The target is a homing endonuclease associated repeat-containing protein from Limosilactobacillus vaginalis, possibly a single domain of it: MEDHSKELSQAYQKLKREKKRIPYASEFPSRYWAISKYGSWNAFVNHEEHEQVNRHQNNYITKEQLIWEIRQINAKLHYPPHPKNYNRTVTAINRFGSWRKFLAAAGIQATYPFQERSNSFVTLEEIDYRIKEITAKHDGKLTDHILREEGFPIATVYDYFGSMKALKKHYHLTKQ

The starting design is a 67-residue minibinder: MLSREERAALKEKLVQEAEALLQERARALENMKDNMDDSPEAVERYRRAQKALLAAIYALEDFFDSQ

Here is the predicted structure of the unmutated complex.
């Protein structure tokens, strides 16, 4: 009994350090032991973090972890992150009060018009430059895995091109 | 005027609605990606979900601003 609890906690903390965020259940090799002992993945994480988790999965991620994640995204962007480009945007707004306050807490300069609720902070020319840069870096290849690696939001692909297929056609990469 | 309890309930409702729309957008995007479905109907589902999500996000921000 004690051996599994200590082992589970050590494995969790190691994975959390490697990921720099609370890991998903699918990333944890011993998840079935954790779920069996604590009743759910959320219950196990709540135990490890000493925080209550409600039905909103986002409650077990800390403010510090949200800040770290948006800083990683920002480091790969040529422009300030938009709420549509962050999968935890509702959690961030609920914790910090607004998207602007969240970026400020992360130390990200949000220089776009404060009162405008624009659909995008980036022009098509900036997108084109970034896609060409990524493609050149990866020997003429462009995949959703490559985009994820380079920090290019997949949602931007769907917003501007409609699909990965359409993106590849636009850049004459359809043989891939 | 809303009581403290009523304001807390409203916040939770706004958060839950925004989270549901975030999940719907994620499902629409995964469906297009996993099924290689770039039909106008699939693209419209995604774009409608994103518009609804941004509206829900702004409603939540407006709630915080009205405190």
């Amino acid at each position: 009994m004690e051996d599994h609890s200590k082992e589970l906690s050590q494995a969790y903390q190691k994975l959390k350090r490697e990921k720099k965020r609370i890991p998903y259940a699918s990333e944890f090799p011993s998840r079935y032991w954790a779920i069996s002992k604590y009743g759910s993945w959320n219950a196990f994480v709540n135990h490890e973090e000493h925080e209550q988790v409600n039905r909103h999965q986002n409650n077990y991620i800390t403010k510090e972890q949200l800040i770290w994640e948006i800083r990683q995204i920002n480091a790969k962007l040529h422009y300030p992150p938009h709420p549509k480009n962050y999968n935890r945007t509702v959690t961030a707004i609920n914790r910090f009060g607004s998207w602007r306050k969240f970026l400020a807490a992360a130390g990200i300069q949000a220089t776009y018009p404060f009162q405008e609720r624009s659909n995008s902070f980036v022009t098509l020319e900036e997108i084109d430059y970034r896609i060409k840069e990524i493609t050149a870096k990866h020997d003429g290849k462009l995949t959703d895995h490559i985009l994820r690696e380079e920090g290019f939001p997949i949602a931007t692909v769907y917003d501007y091109f409609g699909s990965m297929k359409a993106l590849k056609k636009h850049y004459h990469l359809t043989k891939q | 005027m809303l009581s403290r309890e009523e304001r807390a309930a409203l916040k939770e409702k706004l958060v839950q609605e925004a989270e549901a729309l975030l999940q719907e957008r994620a499902r629409a995007l995964e469906n297009m990606k996993d099924n290689m479905d770039d039909s106008p109907e699939a693209v419209e589902r995604y774009r409608r979900a994103q518009k609804a999500l941004l509206a829900a996000i702004y409603a939540l921000e407006d709630f915080f601003d009205s405190q």

The binder lays two helices across the site. At one end, its V15, A18, E19, I57, L60 and F64 meet the target's V90, I93, N94 and G97, with binder E61 and D62 beside target R117. In the middle, binder R25 and Q50 touch target K84. At the other end, binder L29, M32 and Y46 gather around target Y158, while binder K33 reaches target D144.

All structures and changes in binding described here are computed, and none has been tested experimentally. Each trial makes mutations in the binder and is compared with the current lead, the best design up to that point.

## Trial 1: Positions 25 and 29

With R25S and L29I in the first helix, predicted affinity is much lower. R25 rests against target K84 and hydrogen-bonds to its backbone, and L29 lies against target Y158. Neither replacement keeps a steady contact, the binder shifts, and its M32 also leaves target Y158. Serine is probably too short, and isoleucine branches closer to the backbone than leucine, but their effects cannot be separated here.

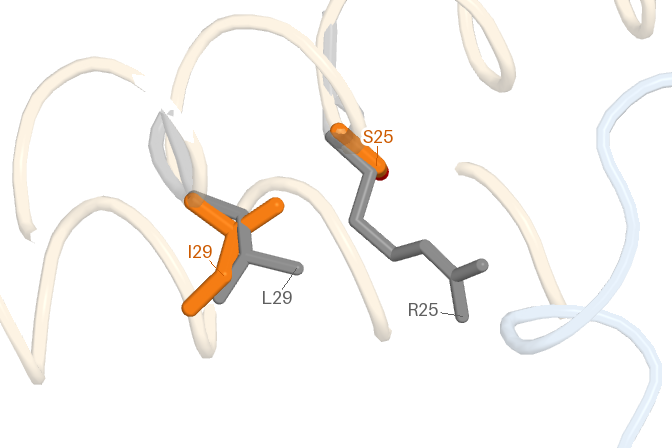
R25S and L29I, with the old binder laid onto the new pose and no target residue near enough to draw; in close-ups, old side chains are gray, new ones orange and target residues blue. Dashes in these pictures mark polar contacts in a single prediction; the description keeps to bonds found in a majority of the models.

## Trial 2: Position 25

R25E alone is computed to be strongly unfavorable. A negative charge beside target K84 might look attractive, but glutamate only grazes that lysine and cannot donate arginine's hydrogen bond to its backbone. The pose moves, and binder L29 and M32 come away from target Y158. Reach and hydrogen bonding seem to matter more here than opposite charge.

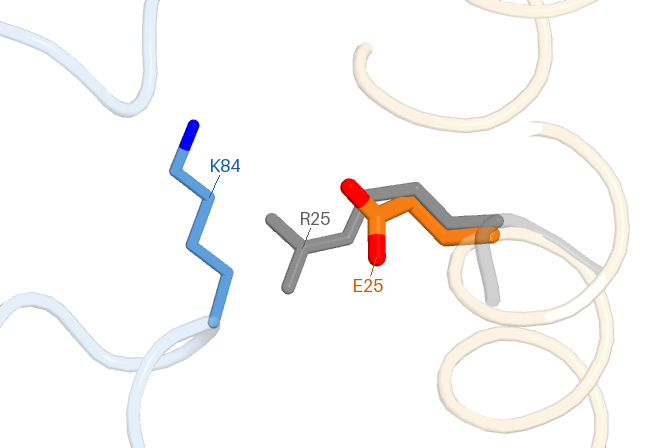
R25E beside target K84, with the old binder laid onto the new pose.

## Trial 3: Position 33

The K33R variant is expected to be a stronger binder. Arginine keeps lysine's salt bridge to target D144 and, although still near the like charge of target R148, now nestles against both R148 and I154. Its broad, flat guanidinium group plausibly covers more surface than lysine's small tip. This variant becomes the current lead.

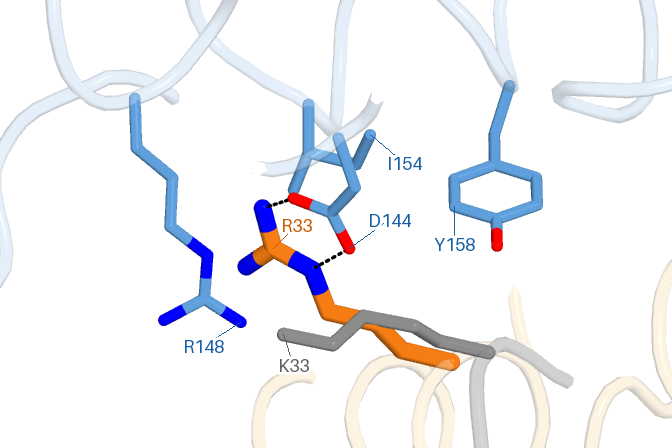
K33R with target D144, R148, I154 and Y158.

## Trial 4: Positions 26 and 64

Combining A26N and F64L leaves predicted affinity about the same. A26 has no steady partner, and asparagine merely brushes target N87. Near the end of the second helix, leucine retains phenylalanine's contacts with target I93 and G97 but gives up N94, which binder K11 now hydrogen-bonds to. An aromatic ring appears dispensable at 64, at least in this pairing. Neither mutation is kept.

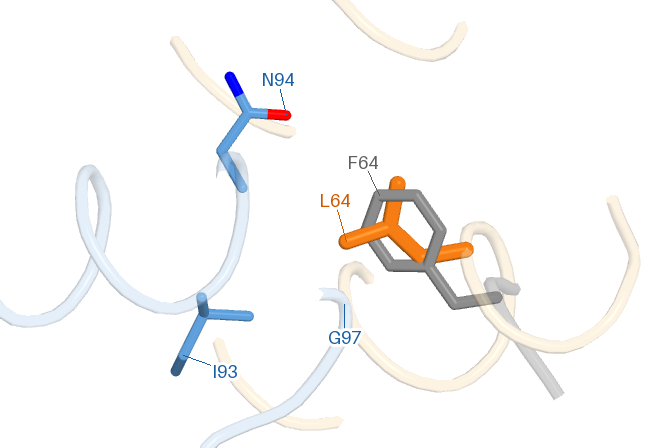
F64L with target I93, N94 and G97.

## Trial 5: Positions 32 and 61

The pair M32L and E61D is computed to be highly unfavorable. Leucine touches target Y158 just as methionine does. Aspartate, one carbon shorter than glutamate, loses the contact with target S98 and the hydrogen bond to the W99 backbone, meeting target F114 instead. That lost bond is a plausible cause, although M32L may contribute.

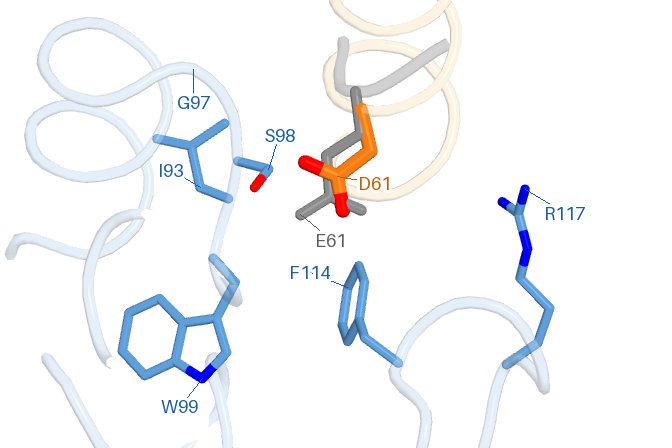
E61D among target I93, G97, S98, W99, F114 and R117.

## Trial 6: Position 43

V43I makes no appreciable difference to predicted affinity. Valine and isoleucine both just skim target G162 from the second helix, so the extra carbon apparently finds little to bury at this edge of the interface. The current lead keeps V43.

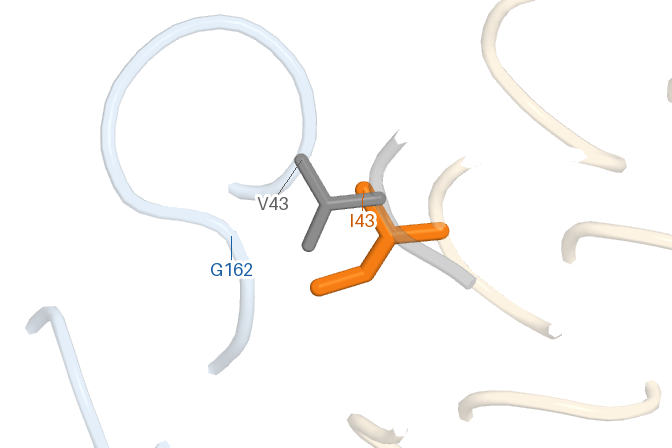
V43I near target G162.

## Trial 7: Position 64

Predicted affinity is lower with F64V. Phenylalanine spans target I93, N94 and G97, whereas valine reaches only G97. The hydrogen bond from binder K11 to target N94 appears again but does not make up the difference. Since leucine still reaches I93 in trial 4, the position seems to need a hydrophobic side chain long enough to cover that residue.

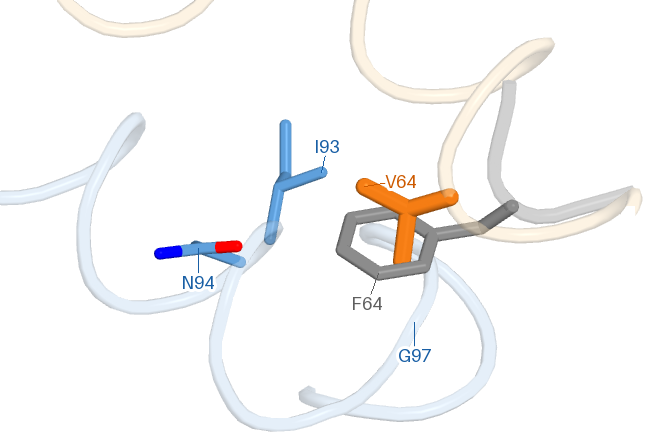
F64V with target I93, N94 and G97.

## Trial 8: Positions 25 and 26

Together, R25Y and A26N are computed to be favorable. Tyrosine preserves both of arginine's roles, lying against target K84 and hydrogen-bonding to its backbone, while N26 again only brushes target N87. Binder R33 also gains a backbone hydrogen bond with target Y158. A neutral ring may suit the lysine's surroundings better than another positive charge, but neither mutation is tested alone, so the credit belongs to the pair. Both join K33R in the current lead.

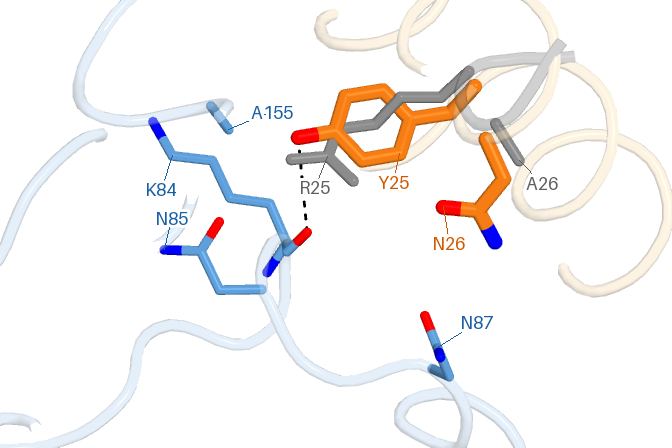
R25Y and A26N with target K84, N85, N87 and A155.

## Trial 9: Positions 33 and 61

A design with R33K and E61H is expected to be a weaker binder. Arginine's contacts with target D144, R148 and I154 disappear, leaving lysine against Y158, and binder Y25 loses its hydrogen bond to target K84. Histidine keeps glutamate's links to target S98 and the W99 backbone and adds I93. The decline fits the preference for arginine in trial 3, though a cost from E61H cannot be excluded.

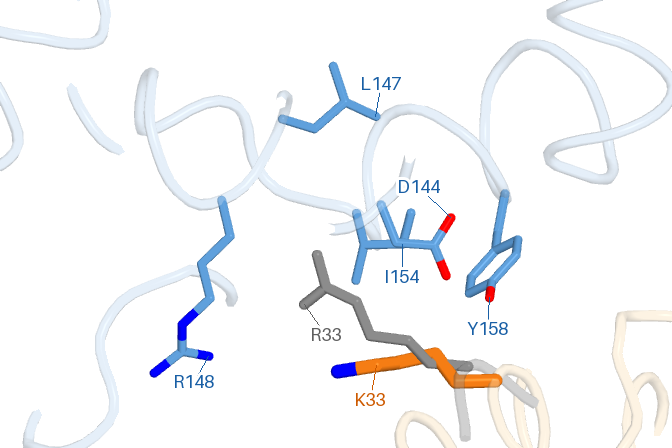
R33K with target D144, L147, R148, I154 and Y158.

## Trial 10: Positions 57 and 58

Predicted affinity falls far lower when I57T and Y58D enter the second helix. Threonine still touches target I93, but it is smaller and more polar than isoleucine. Aspartate trades tyrosine's packing against target R117 for a salt bridge. Farther away, binder Y25 loses its hydrogen bond to target K84, and binder R33 its salt bridge to target D144. The new charge pair may be poor compensation for lost nonpolar surface, with either mutation potentially responsible.

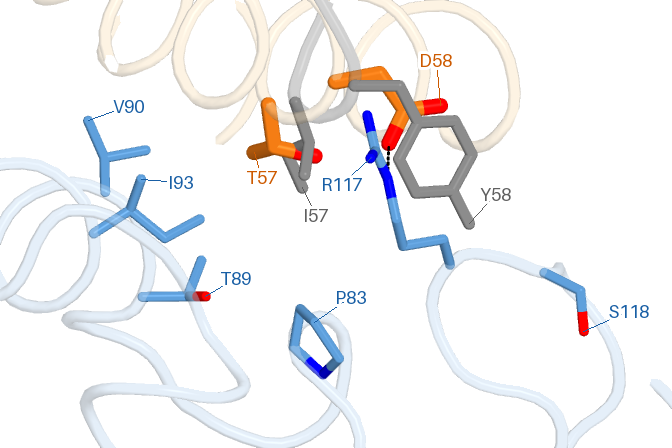
I57T and Y58D among target P83, T89, V90, I93, R117 and S118.

## Trial 11: Positions 54 and 57

L54F with I57V is computed to be roughly neutral. Phenylalanine extends leucine's contact with target H82 to K84 and N119, while binder Q50 loses its hold on K84. Valine stays against target I93, as isoleucine does. These hydrophobic swaps may each be harmless, or a gain may offset a loss. The current lead is unchanged.

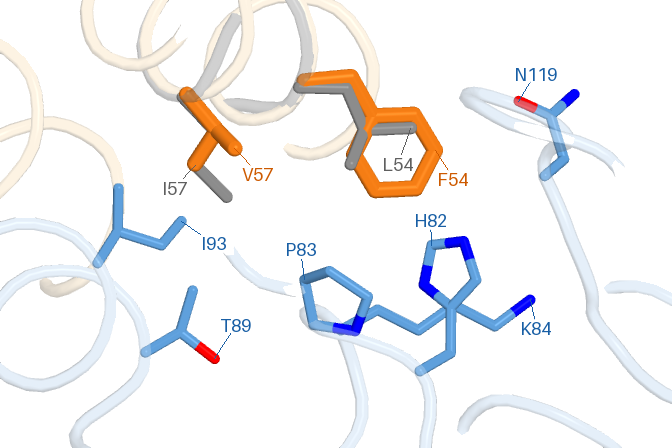
L54F and I57V among target H82, P83, K84, T89, I93 and N119.

## Trial 12: Position 29

L29Q yields what is expected to be a much weaker binder. In the current lead, leucine fits against target I154, A155 and Y158. Glutamine finds no lasting contact, the pose shifts, and binder M32 separates from target Y158. A polar amide probably suits this nonpolar patch poorly. Isoleucine also loses contact in trial 1, alongside R25S, so leucine's shape may matter too.

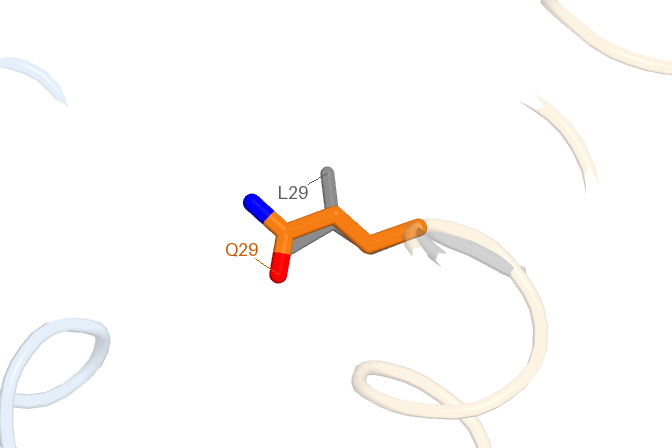
L29Q, with the old binder laid onto the new pose and no target residue near enough to draw.

## Trial 13: Positions 62 and 64

Introducing D62Y and F64Q is computed to be very unfavorable. Tyrosine forfeits aspartate's salt bridge with target R117 and finds no steady partner. Glutamine hydrogen-bonds to the backbone of target I93 and G97, but lacks phenylalanine's packing against I93 and N94. The binder moves, and its Y58 also leaves target R117. Either change could underlie the result, which shows that new hydrogen bonds need not raise predicted affinity.

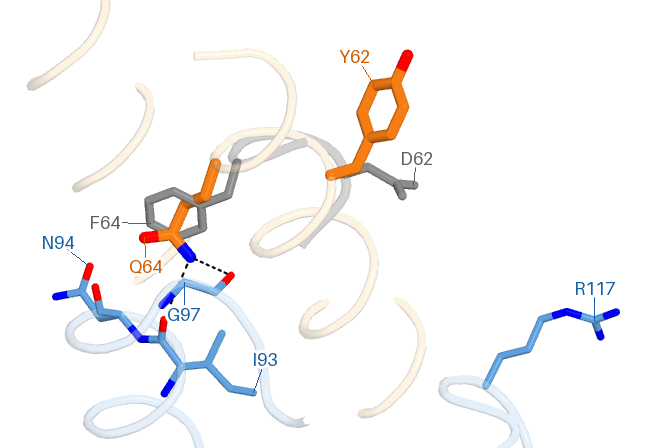
D62Y and F64Q with target I93, N94, G97 and R117.

## Trial 14: Position 18

For A18Q, predicted affinity is much lower. Alanine sits directly against target V90, and with glutamine the binder cannot be placed reliably, so there are no new contacts to interpret. A reasonable guess is that the first helix approaches too closely here to admit a long, polar side chain.

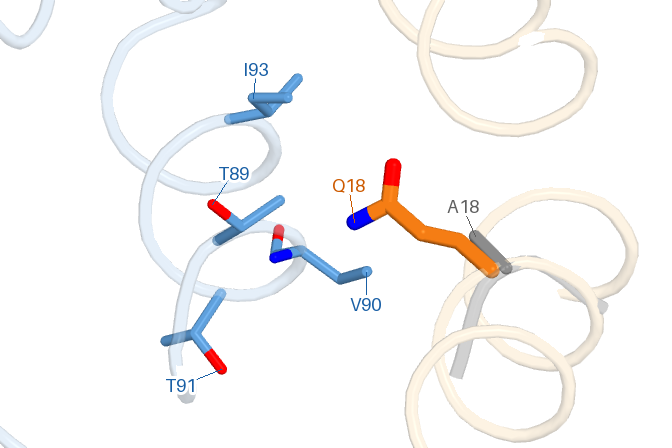
A18Q near target T89, V90, T91 and I93, with the variant laid onto the earlier design's pose.

## Trial 15: Position 38

The loop mutation D38H is expected to make a far weaker binder. Aspartate rests against target S163, whereas histidine hydrogen-bonds to target Y158. The pose shifts, binder L29 loses its contact with that tyrosine, and binder Y25 loses its hydrogen bond to target K84. The new bond may come at the expense of the helix's fit, though the contacts leave the cause uncertain.

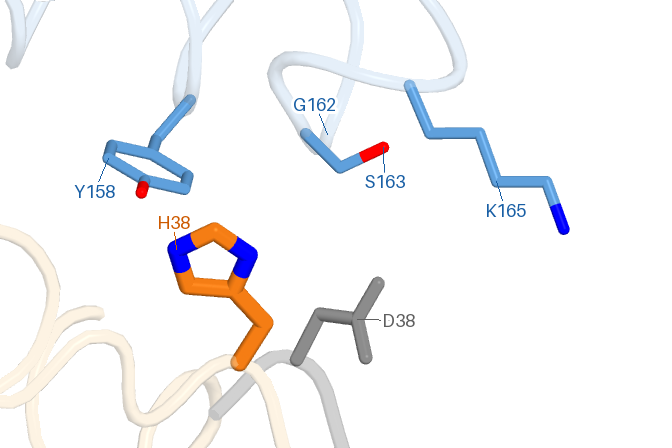
D38H with target Y158, G162, S163 and K165.

## What the predictions favor

The best design is the one from trial 8, carrying R25Y, A26N and K33R: MLSREERAALKEKLVQEAEALLQEYNRALENMRDNMDDSPEAVERYRRAQKALLAAIYALEDFFDSQ

Its interface is modeled with confidence, and its predicted affinity is much higher than that of the start.

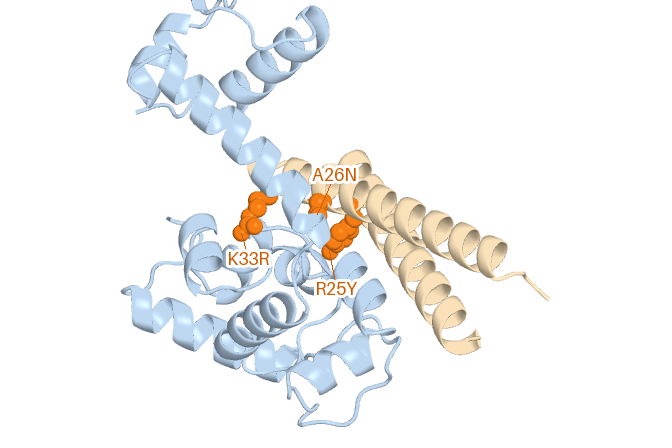
The final complex, with the target pale blue, the binder pale orange and side chains that differ from the start as orange spheres.

The predictions favor nonpolar contact at both ends of the site: leucine at binder position 29 against target I154, A155 and Y158, and a sizeable hydrophobic residue at 64 over target I93 and G97. Alanine suits position 18, close against target V90. Position 25 appears to need a long hydrogen-bond donor for the target K84 backbone, with tyrosine, accompanied by N26, faring best. Arginine is preferred at 33, where it pairs with target D144 and lies against R148 and I154. Binder E30 and D34 also form salt bridges with that R148.

The models support retaining binder D38 in the loop and, on the less direct evidence of paired mutations, Y58, E61 and D62 by target R117 and W99. The conservative swaps tried at 43, and at 54 and 57 together, are tolerated. Avoid shortening side chains that just reach their partners, making nonpolar contacts polar, crowding position 18, or trading established packing for a tempting salt bridge or hydrogen bond.